# Replacements in a minibinder against a VapC9 PIN-like protein

The target is the VapC9 PIN-like domain-containing protein from Nitrosopumilaceae: MARVVCDTSFLIHLATRRIHNIDSLEAEVGQVRFAVPLQVVSELRGLRRDPARSAGAGAALERAAPMERIKIPGDTADGALAAHAGSGVIIATMDRGLKRRVREAGGSVMSFHGDRIVLETH

The starting design is an 84-residue minibinder: QKLSKEELREEFADELIEEAEYAAREMKEASDEEAEDLLKSFALFASVDSRQEVEHGELPQEDAEEIYERAMKIVEDELERKRQ

Here is the predicted structure of the unmutated complex.
Amino acid sequence: MARVVCDTSFLIHLATRRIHNIDSLEAEVGQVRFAVPLQVVSELRGLRRDPARSAGAGAALERAAPMERIKIPGDTADGALAAHAGSGVIIATMDRGLKRRVREAGGSVMSFHGDRIVLETH
Amino acid sequence: QKLSKEELREEFADELIEEAEYAAREMKEASDEEAEDLLKSFALFASVDSRQEVEHGELPQEDAEEIYERAMKIVEDELERKRQ
Repeated sequence: MARVVCDTSFLIHLATRRIHNIDSLEAEVGQVRFAVPLQVVSELRGLRRDPARSAGAGAALERAAPMERIKIPGDTADGALAAHAGSGVIIATMDRGLKRRVREAGGSVMSFHGDRIVLETH
Repeated sequence: QKLSKEELREEFADELIEEAEYAAREMKEASDEEAEDLLKSFALFASVDSRQEVEHGELPQEDAEEIYERAMKIVEDELERKRQ
């Protein structure tokens, strides 16, 4: 079983894309269990107040509805996620800066490339 | 082996443009309604992604806005093309 903690950028993609390689990914790392930080949920709720962003943020929140909510310490979602990466969880993000911080901490990153998930373990 | 600020800008621009081009290709195969939804979803993603780069201190606000507009032009041009 692989615990995967999502940031906002990843959830936006997950709400609009199907993961075509999910079976082969799970054969490699075990069943994937997504979780979402409370800070990410708050960010998406904030984005809903903007009419231009409301539909997309709502879709992301709906996709996140079955996920475990987690509370991680930190002032920002990015800082909190980077610090959490050293705990043996996978960080799912599209954010270049967060990917670098997670890799520098020795953690694993999951991201979309087209309709496929790319996993970088360490 | 840290990237320069210019290299970080180029990396962000290249990848956001690649995402925009992917969205535009999906729009070509979509109905008019679905294509509009794809554009809105890309716009949300691009706005979040560019804001995160600015908040990280890796990208000036002015550059993030320019790159966002370049990416949006790709998907907006595709929507306009479909409506003709």

The site on the target is mostly helical. It includes an uncharged patch around Thr8, Ile12, Leu47, Gly56 and Ala57, the acidic Glu43, Asp78 and Asp95, and the basic Arg17, Arg53, Arg96 and Arg100. The binder meets it with its first two helices and a loop.

Every structure and binding effect described here is computed rather than measured. Each variant is built on the best design so far, called the parent, and compared with it.

## E58K

Q: Glu58, in a binder loop, forms a salt bridge with the target's Arg100. Does E58K favour binding or disfavour it?

A: The prediction disfavours it, and the variant has no reliable bound structure. Reversing the charge probably turns attraction to Arg100 into repulsion. Glu58 stays.

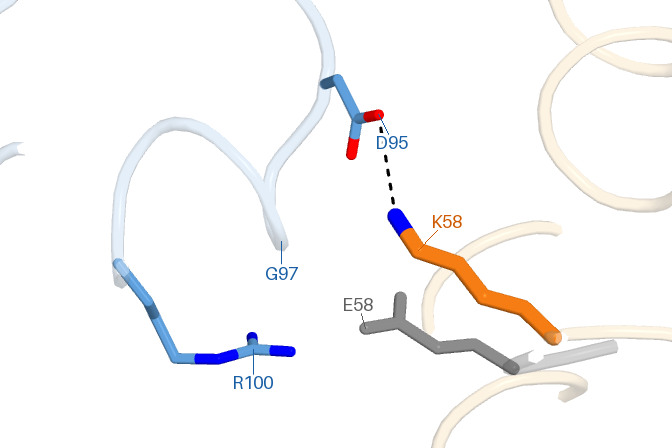
E58K beside the target's Asp95, Gly97 and Arg100, with the old side chain gray, the new one orange and target residues blue. Throughout, dashed lines are the polar contacts of just the one model drawn; some don't hold up in repeat predictions, and the text doesn't count them.

## E19Y

Q: In the binder's first helix, Glu19 hydrogen-bonds to the target's His13 and pairs with its Arg17. Does E19Y do anything to binding at all?

A: Yes, it is predicted to weaken it, and the complex cannot be modelled with confidence. Tyrosine is bulkier and uncharged, so it likely fails to replace the carboxylate between these polar partners. Glu19 is kept.

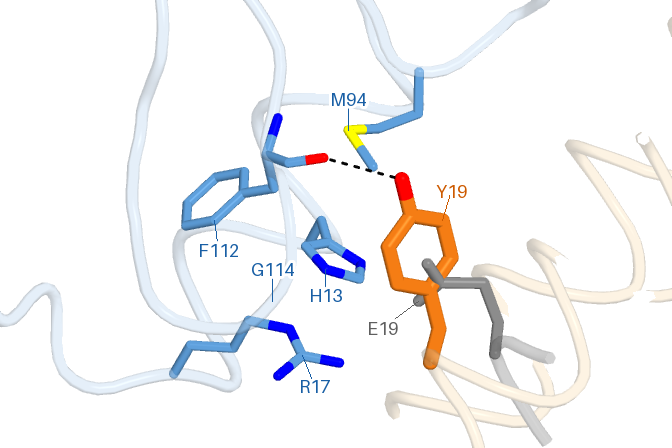
E19Y with the target's His13, Arg17 and Met94.

## L8A

Q: Leu8, in the binder's first helix, only grazes the target's Arg100. Which should bind more tightly, the L8A variant or the parent?

A: The parent, by prediction, so Leu8 stays. The variant finds no dependable placement on the target. So faint an original contact does little to explain the loss.

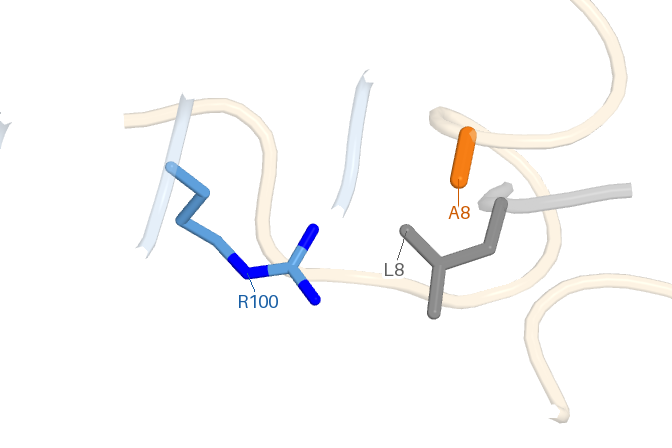
L8A near the target's Arg100.

## L59V

Q: The binder's loop residue Leu59 makes no lasting contact with the target. Would you expect L59V to help the binder engage?

A: Yes, it is predicted to help, and this variant becomes the parent. Valine makes no lasting contact either, so the interface does not explain the gain. An effect on the loop's shape is one possibility.

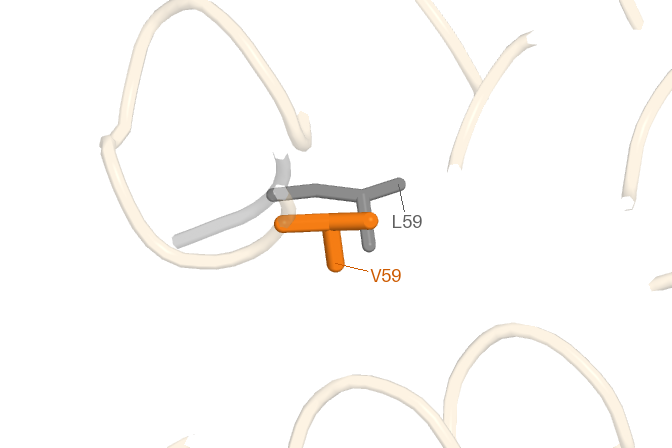
L59V, with no target residue close enough to be drawn.

## L44Y

Q: Leu44, in the binder's second helix, nestles against the target's Ile12, Arg53, Gly56 and Ala57. Does the L44Y variant bind better or worse than the parent?

A: Far worse in the prediction, with no trustworthy bound structure. The spot seems closely fitted to leucine, and a rigid ring with a polar tip is probably a poor match. Leu44 is retained.

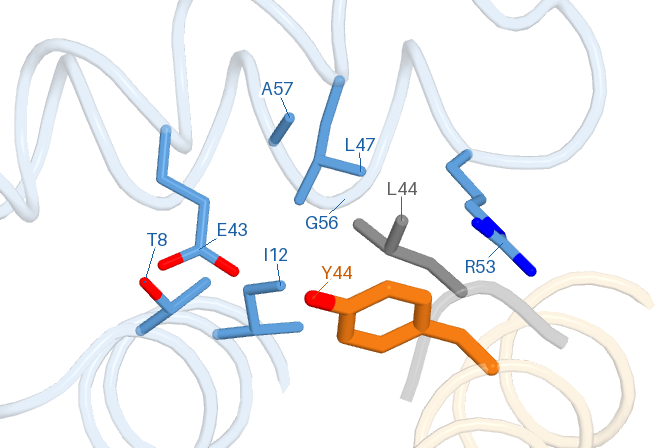
L44Y among the target's Ile12, Leu47, Arg53, Gly56 and Ala57.

## Q52N

Q: Gln52, in the binder's second helix, rests against the target's Asp95. Does Q52N favour binding or disfavour it?

A: It favours predicted binding and is carried forward. Asn52 keeps the contact and adds a hydrogen bond to Asp95, probably because the shorter side chain positions its amide better. The gain comes even though the binder's Glu11 stops leaning on the target's Arg96, and the binder's His56 leaves the target's Gly97.

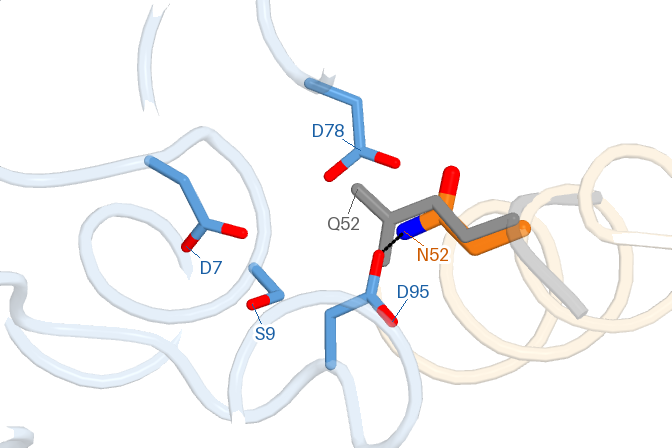
Q52N with the target's Ser9, Asp78 and Asp95.

## L44W

Q: The binder's Leu44 still lies against the target's Ile12, Arg53, Gly56 and Ala57. Does L44W do anything to binding?

A: Yes, it greatly weakens predicted binding, and the binder's position becomes uncertain. The target's Gly56 and Ala57 let a side chain come close to the helix backbone, which cannot easily make way for a broad indole. That may be why tryptophan fits so badly. The parent is unchanged.

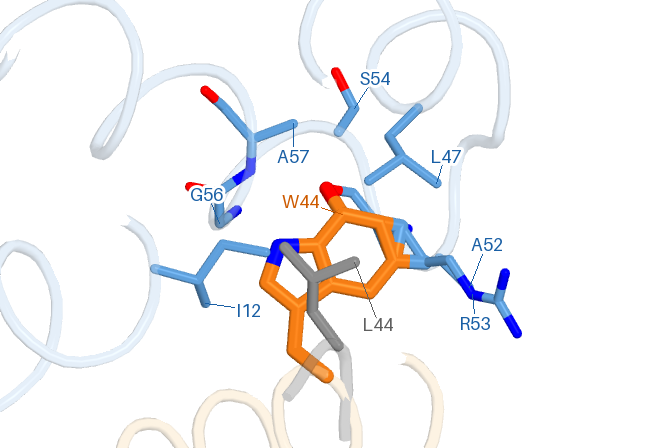
L44W beside the target's Ile12, Leu47, Arg53, Gly56 and Ala57.

## L44M

Q: L44M puts a flexible, unbranched side chain where the binder's leucine meets the same target patch. Which should bind more tightly, this variant or the parent?

A: The parent is predicted to, by a wide margin, and no convincing complex emerges for the variant. Methionine is hydrophobic and close to leucine in size, so excess bulk cannot be the whole story here. Leucine's branched shape appears to matter, and it stays.

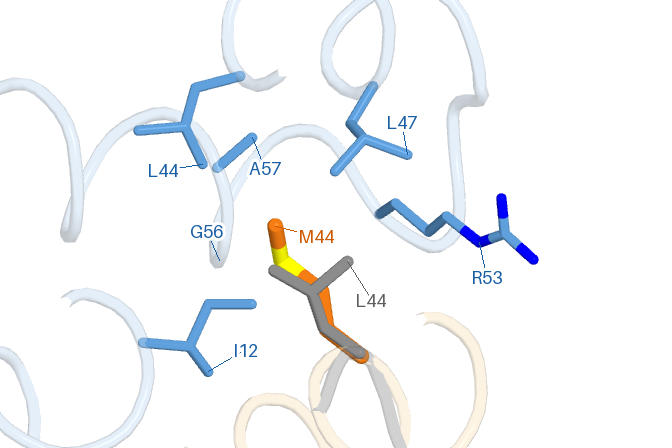
L44M with the target's Ile12, Leu47, Arg53, Gly56 and Ala57.

## L8Y

Q: The binder's Leu8 just brushes the target's Arg100. Would you expect L8Y to help engagement?

A: No, predicted engagement seems unaffected. Tyr8 lies against the target's Arg96, while the binder's Glu11 loses a salt bridge to Arg100. The gain and loss may roughly cancel. The parent keeps Leu8.

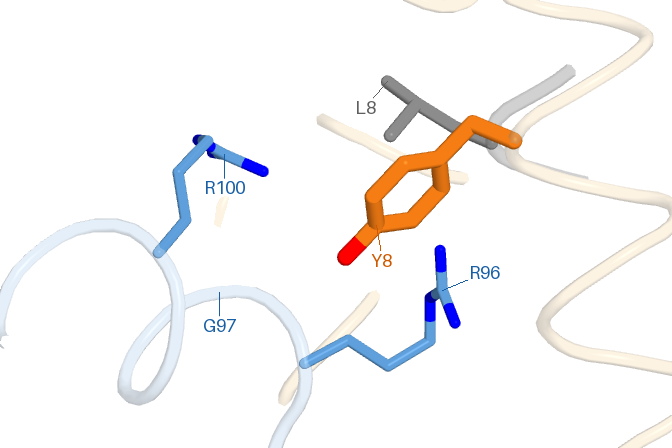
L8Y near the target's Arg96, Gly97 and Arg100.

## L8F

Q: L8F replaces that same binder leucine, at the edge of the target's Arg100, with a ring that has no hydroxyl. Is binding better or worse than the parent's?

A: Much worse, as computed, so Leu8 remains. Phe8 touches the target's Arg96 and Arg100. The binder's Glu11 and His56 regain contact with the target's Arg96 and Gly97, respectively, though Glu11 loses its salt bridge to Arg100. Tyrosine loses that bridge too, so these contacts do not explain why phenylalanine fares so differently.

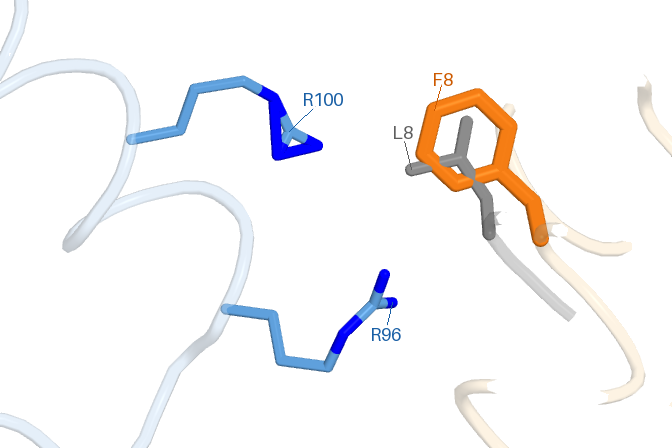
L8F with the target's Arg96 and Arg100.

## H56R

Q: In the parent, His56 of the second helix touches and hydrogen-bonds to the target's Asp78 and Asp95. Does H56R favour binding or disfavour it?

A: The prediction favours it, and it joins the parent. Arg56 forms salt bridges with both aspartates and lies against the target's Gly97. A full positive charge likely suits this acidic pair better than a mostly neutral histidine.

That seems to outweigh several costs. Arg56 sits near the target's positive Arg100, and the binder's Asp49 is now near the target's negative Asp95. The binder also loses salt bridges from Glu11 to Arg100 and from Glu15 to Arg96, along with Asn52's hydrogen bond, although Glu11 again leans on Arg96.

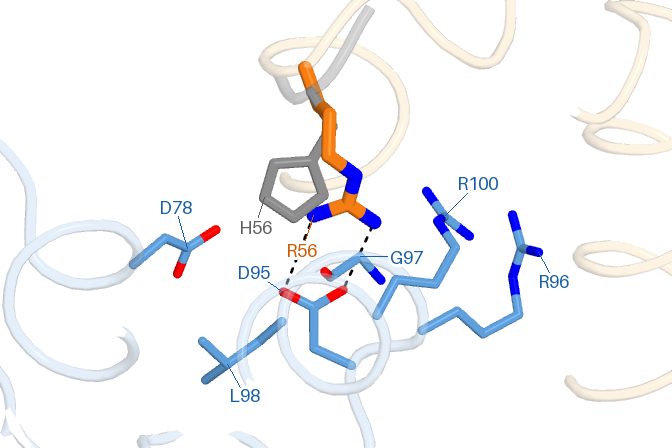
H56R with the target's Asp78, Asp95, Arg96, Gly97 and Arg100.

## E53W

Q: Glu53, in the binder's second helix, pairs with the target's Arg96 but sits near the like charge of its Asp95. Does E53W do anything to binding?

A: Not really; it is predicted to be neutral. Trp53 hydrogen-bonds to Asp95 and spreads across the target's Asp95, Arg96 and Gly97, but gives up the salt bridge. Nearby, the binder's Glu11 switches its pairing from Arg96 to Arg100, and other polar contacts rearrange. The exchanges apparently balance, and Glu53 is kept.

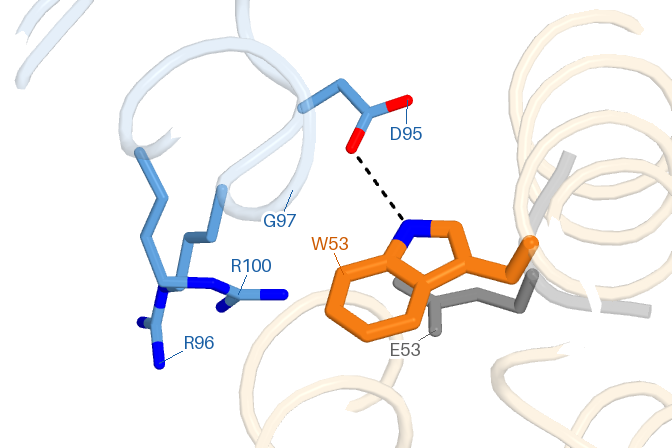
E53W beside the target's Asp95, Arg96, Gly97 and Arg100.

## D49L

Q: Asp49, in the binder's second helix, places a negative charge close to the target's Asp95. Which should bind more tightly, the D49L variant or the parent?

A: The D49L variant is predicted to, and it becomes the parent. Leu49 rests against Asp95, and the binder's Asn52 recovers its hydrogen bond to that residue. Swapping charge repulsion for a close contact is the likely benefit. Elsewhere in the binder, Leu38 takes over from Ser41 against the target's Thr16, and Glu11 and Glu15 no longer press against the target's Arg96.

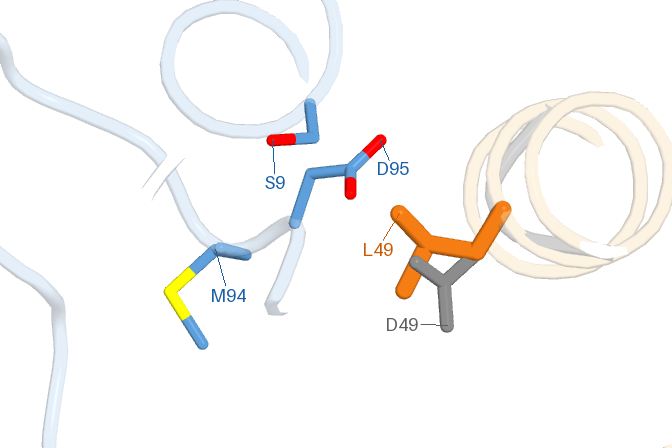
D49L with the target's Ser9, Met94 and Asp95.

## R51K

Q: Arg51, in the binder's second helix, forms a salt bridge with the target's Glu43. Would you expect R51K to help engagement?

A: No, modelled engagement looks about the same. Lys51 makes no persistent target contact, and the binder's Leu38 comes away from the target's Thr16. This suggests that the salt bridge adds little, at least while a positive charge remains there. Arg51 stays.

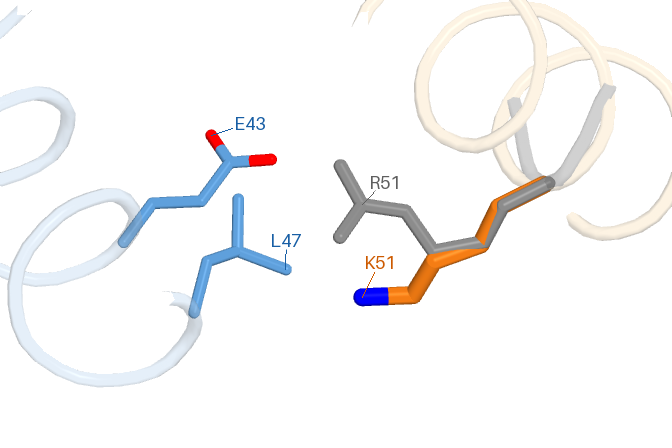
R51K near the target's Glu43 and Leu47.

## L44I

Q: The binder's Leu44 now touches the target's Ile12, Leu47, Arg53, Gly56 and Ala57. L44I swaps it for its isomer. If I order this variant, should I expect a tighter or a looser binder than the parent?

A: A looser one; predicted binding drops, and Leu44 is kept. Ile44 still meets Ile12, Arg53 and Gly56 but misses Leu47 and Ala57. The binder's Leu38 also loses the target's Thr16, while its Glu15 regains the target's Arg96. Isoleucine branches nearer the backbone and probably fills the spot less completely, again pointing to shape.

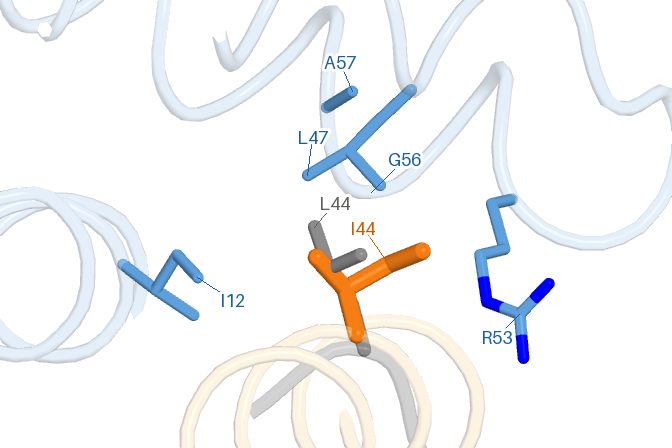
L44I among the target's Ile12, Leu47, Arg53, Gly56 and Ala57.

## F45N

Q: Phe45, in the binder's second helix, lies against the target's Ser9, His13 and Met94. Does F45N favour binding or disfavour it?

A: It strongly disfavours predicted binding, so Phe45 stays. Asn45 touches the target's Ser9 and Ile12 and hydrogen-bonds to the Ser9 backbone, but reaches neither His13 nor Met94. The binder's Glu19 loses the target's His13 and Arg17, and its Tyr22 leaves Arg17, which the binder's Glu26 picks up. A small amide probably cannot replace the ring's broad surface, and the neighbouring contacts appear to depend on it.

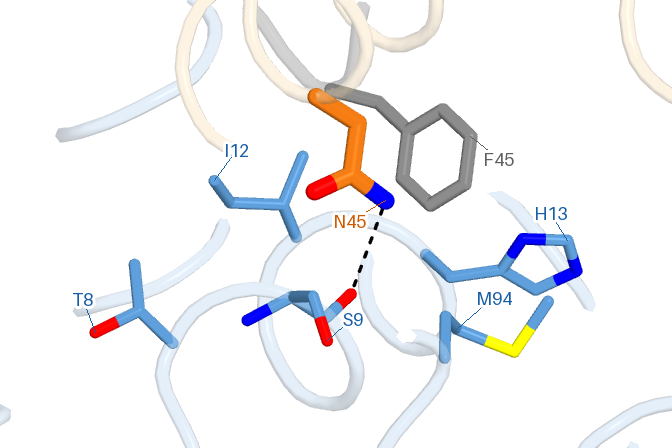
F45N with the target's Thr8, Ser9, Ile12, His13 and Met94.

## The final design

The best design overall carries D49L/Q52N/H56R/L59V. It is predicted to bind far better than the start, with a confidently modelled interface.

Its sequence is: QKLSKEELREEFADELIEEAEYAAREMKEASDEEAEDLLKSFALFASVLSRNEVERGEVPQEDAEEIYERAMKIVEDELERKRQ

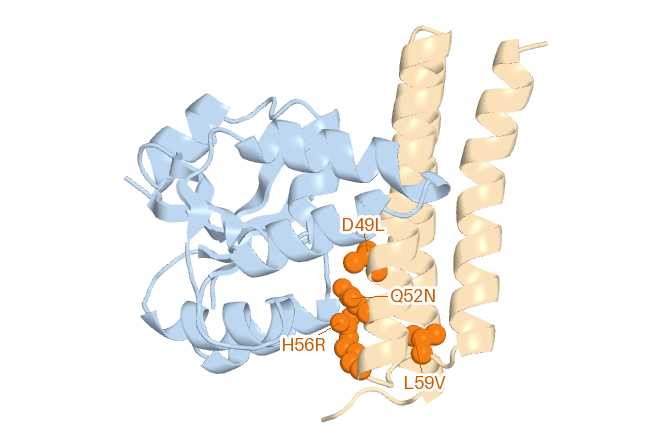
The final complex, with the target pale blue, the binder pale orange and the side chains that differ from the start as orange spheres.

## What this target wants from a binder

The predictions favour a closely fitted hydrophobic centre. Binder position 44 needs leucine against the target's Ile12, Leu47, Gly56 and Ala57; aromatic rings, methionine and even isoleucine fall short. Beside it, Phe45 covers the target's His13 and Met94 far better than asparagine does.

Around that centre, they favour matched charges. The binder's Glu19 suits the target's His13 and Arg17, its Glu58 suits Arg100, and its Arg56 suits Asp78 and Asp95. Near the target's Asp95, leucine is preferred to aspartate at binder position 49, and asparagine to glutamine at 52.

The binder tolerates lysine at 51, tryptophan at 53 and tyrosine at 8, without a predicted gain. Valine at 59 is favoured for reasons the contacts leave open. The predictions argue against reshaping Leu44, trading Phe45 for a small polar residue, giving up the negative charge at 19 or 58, and putting alanine or phenylalanine at 8.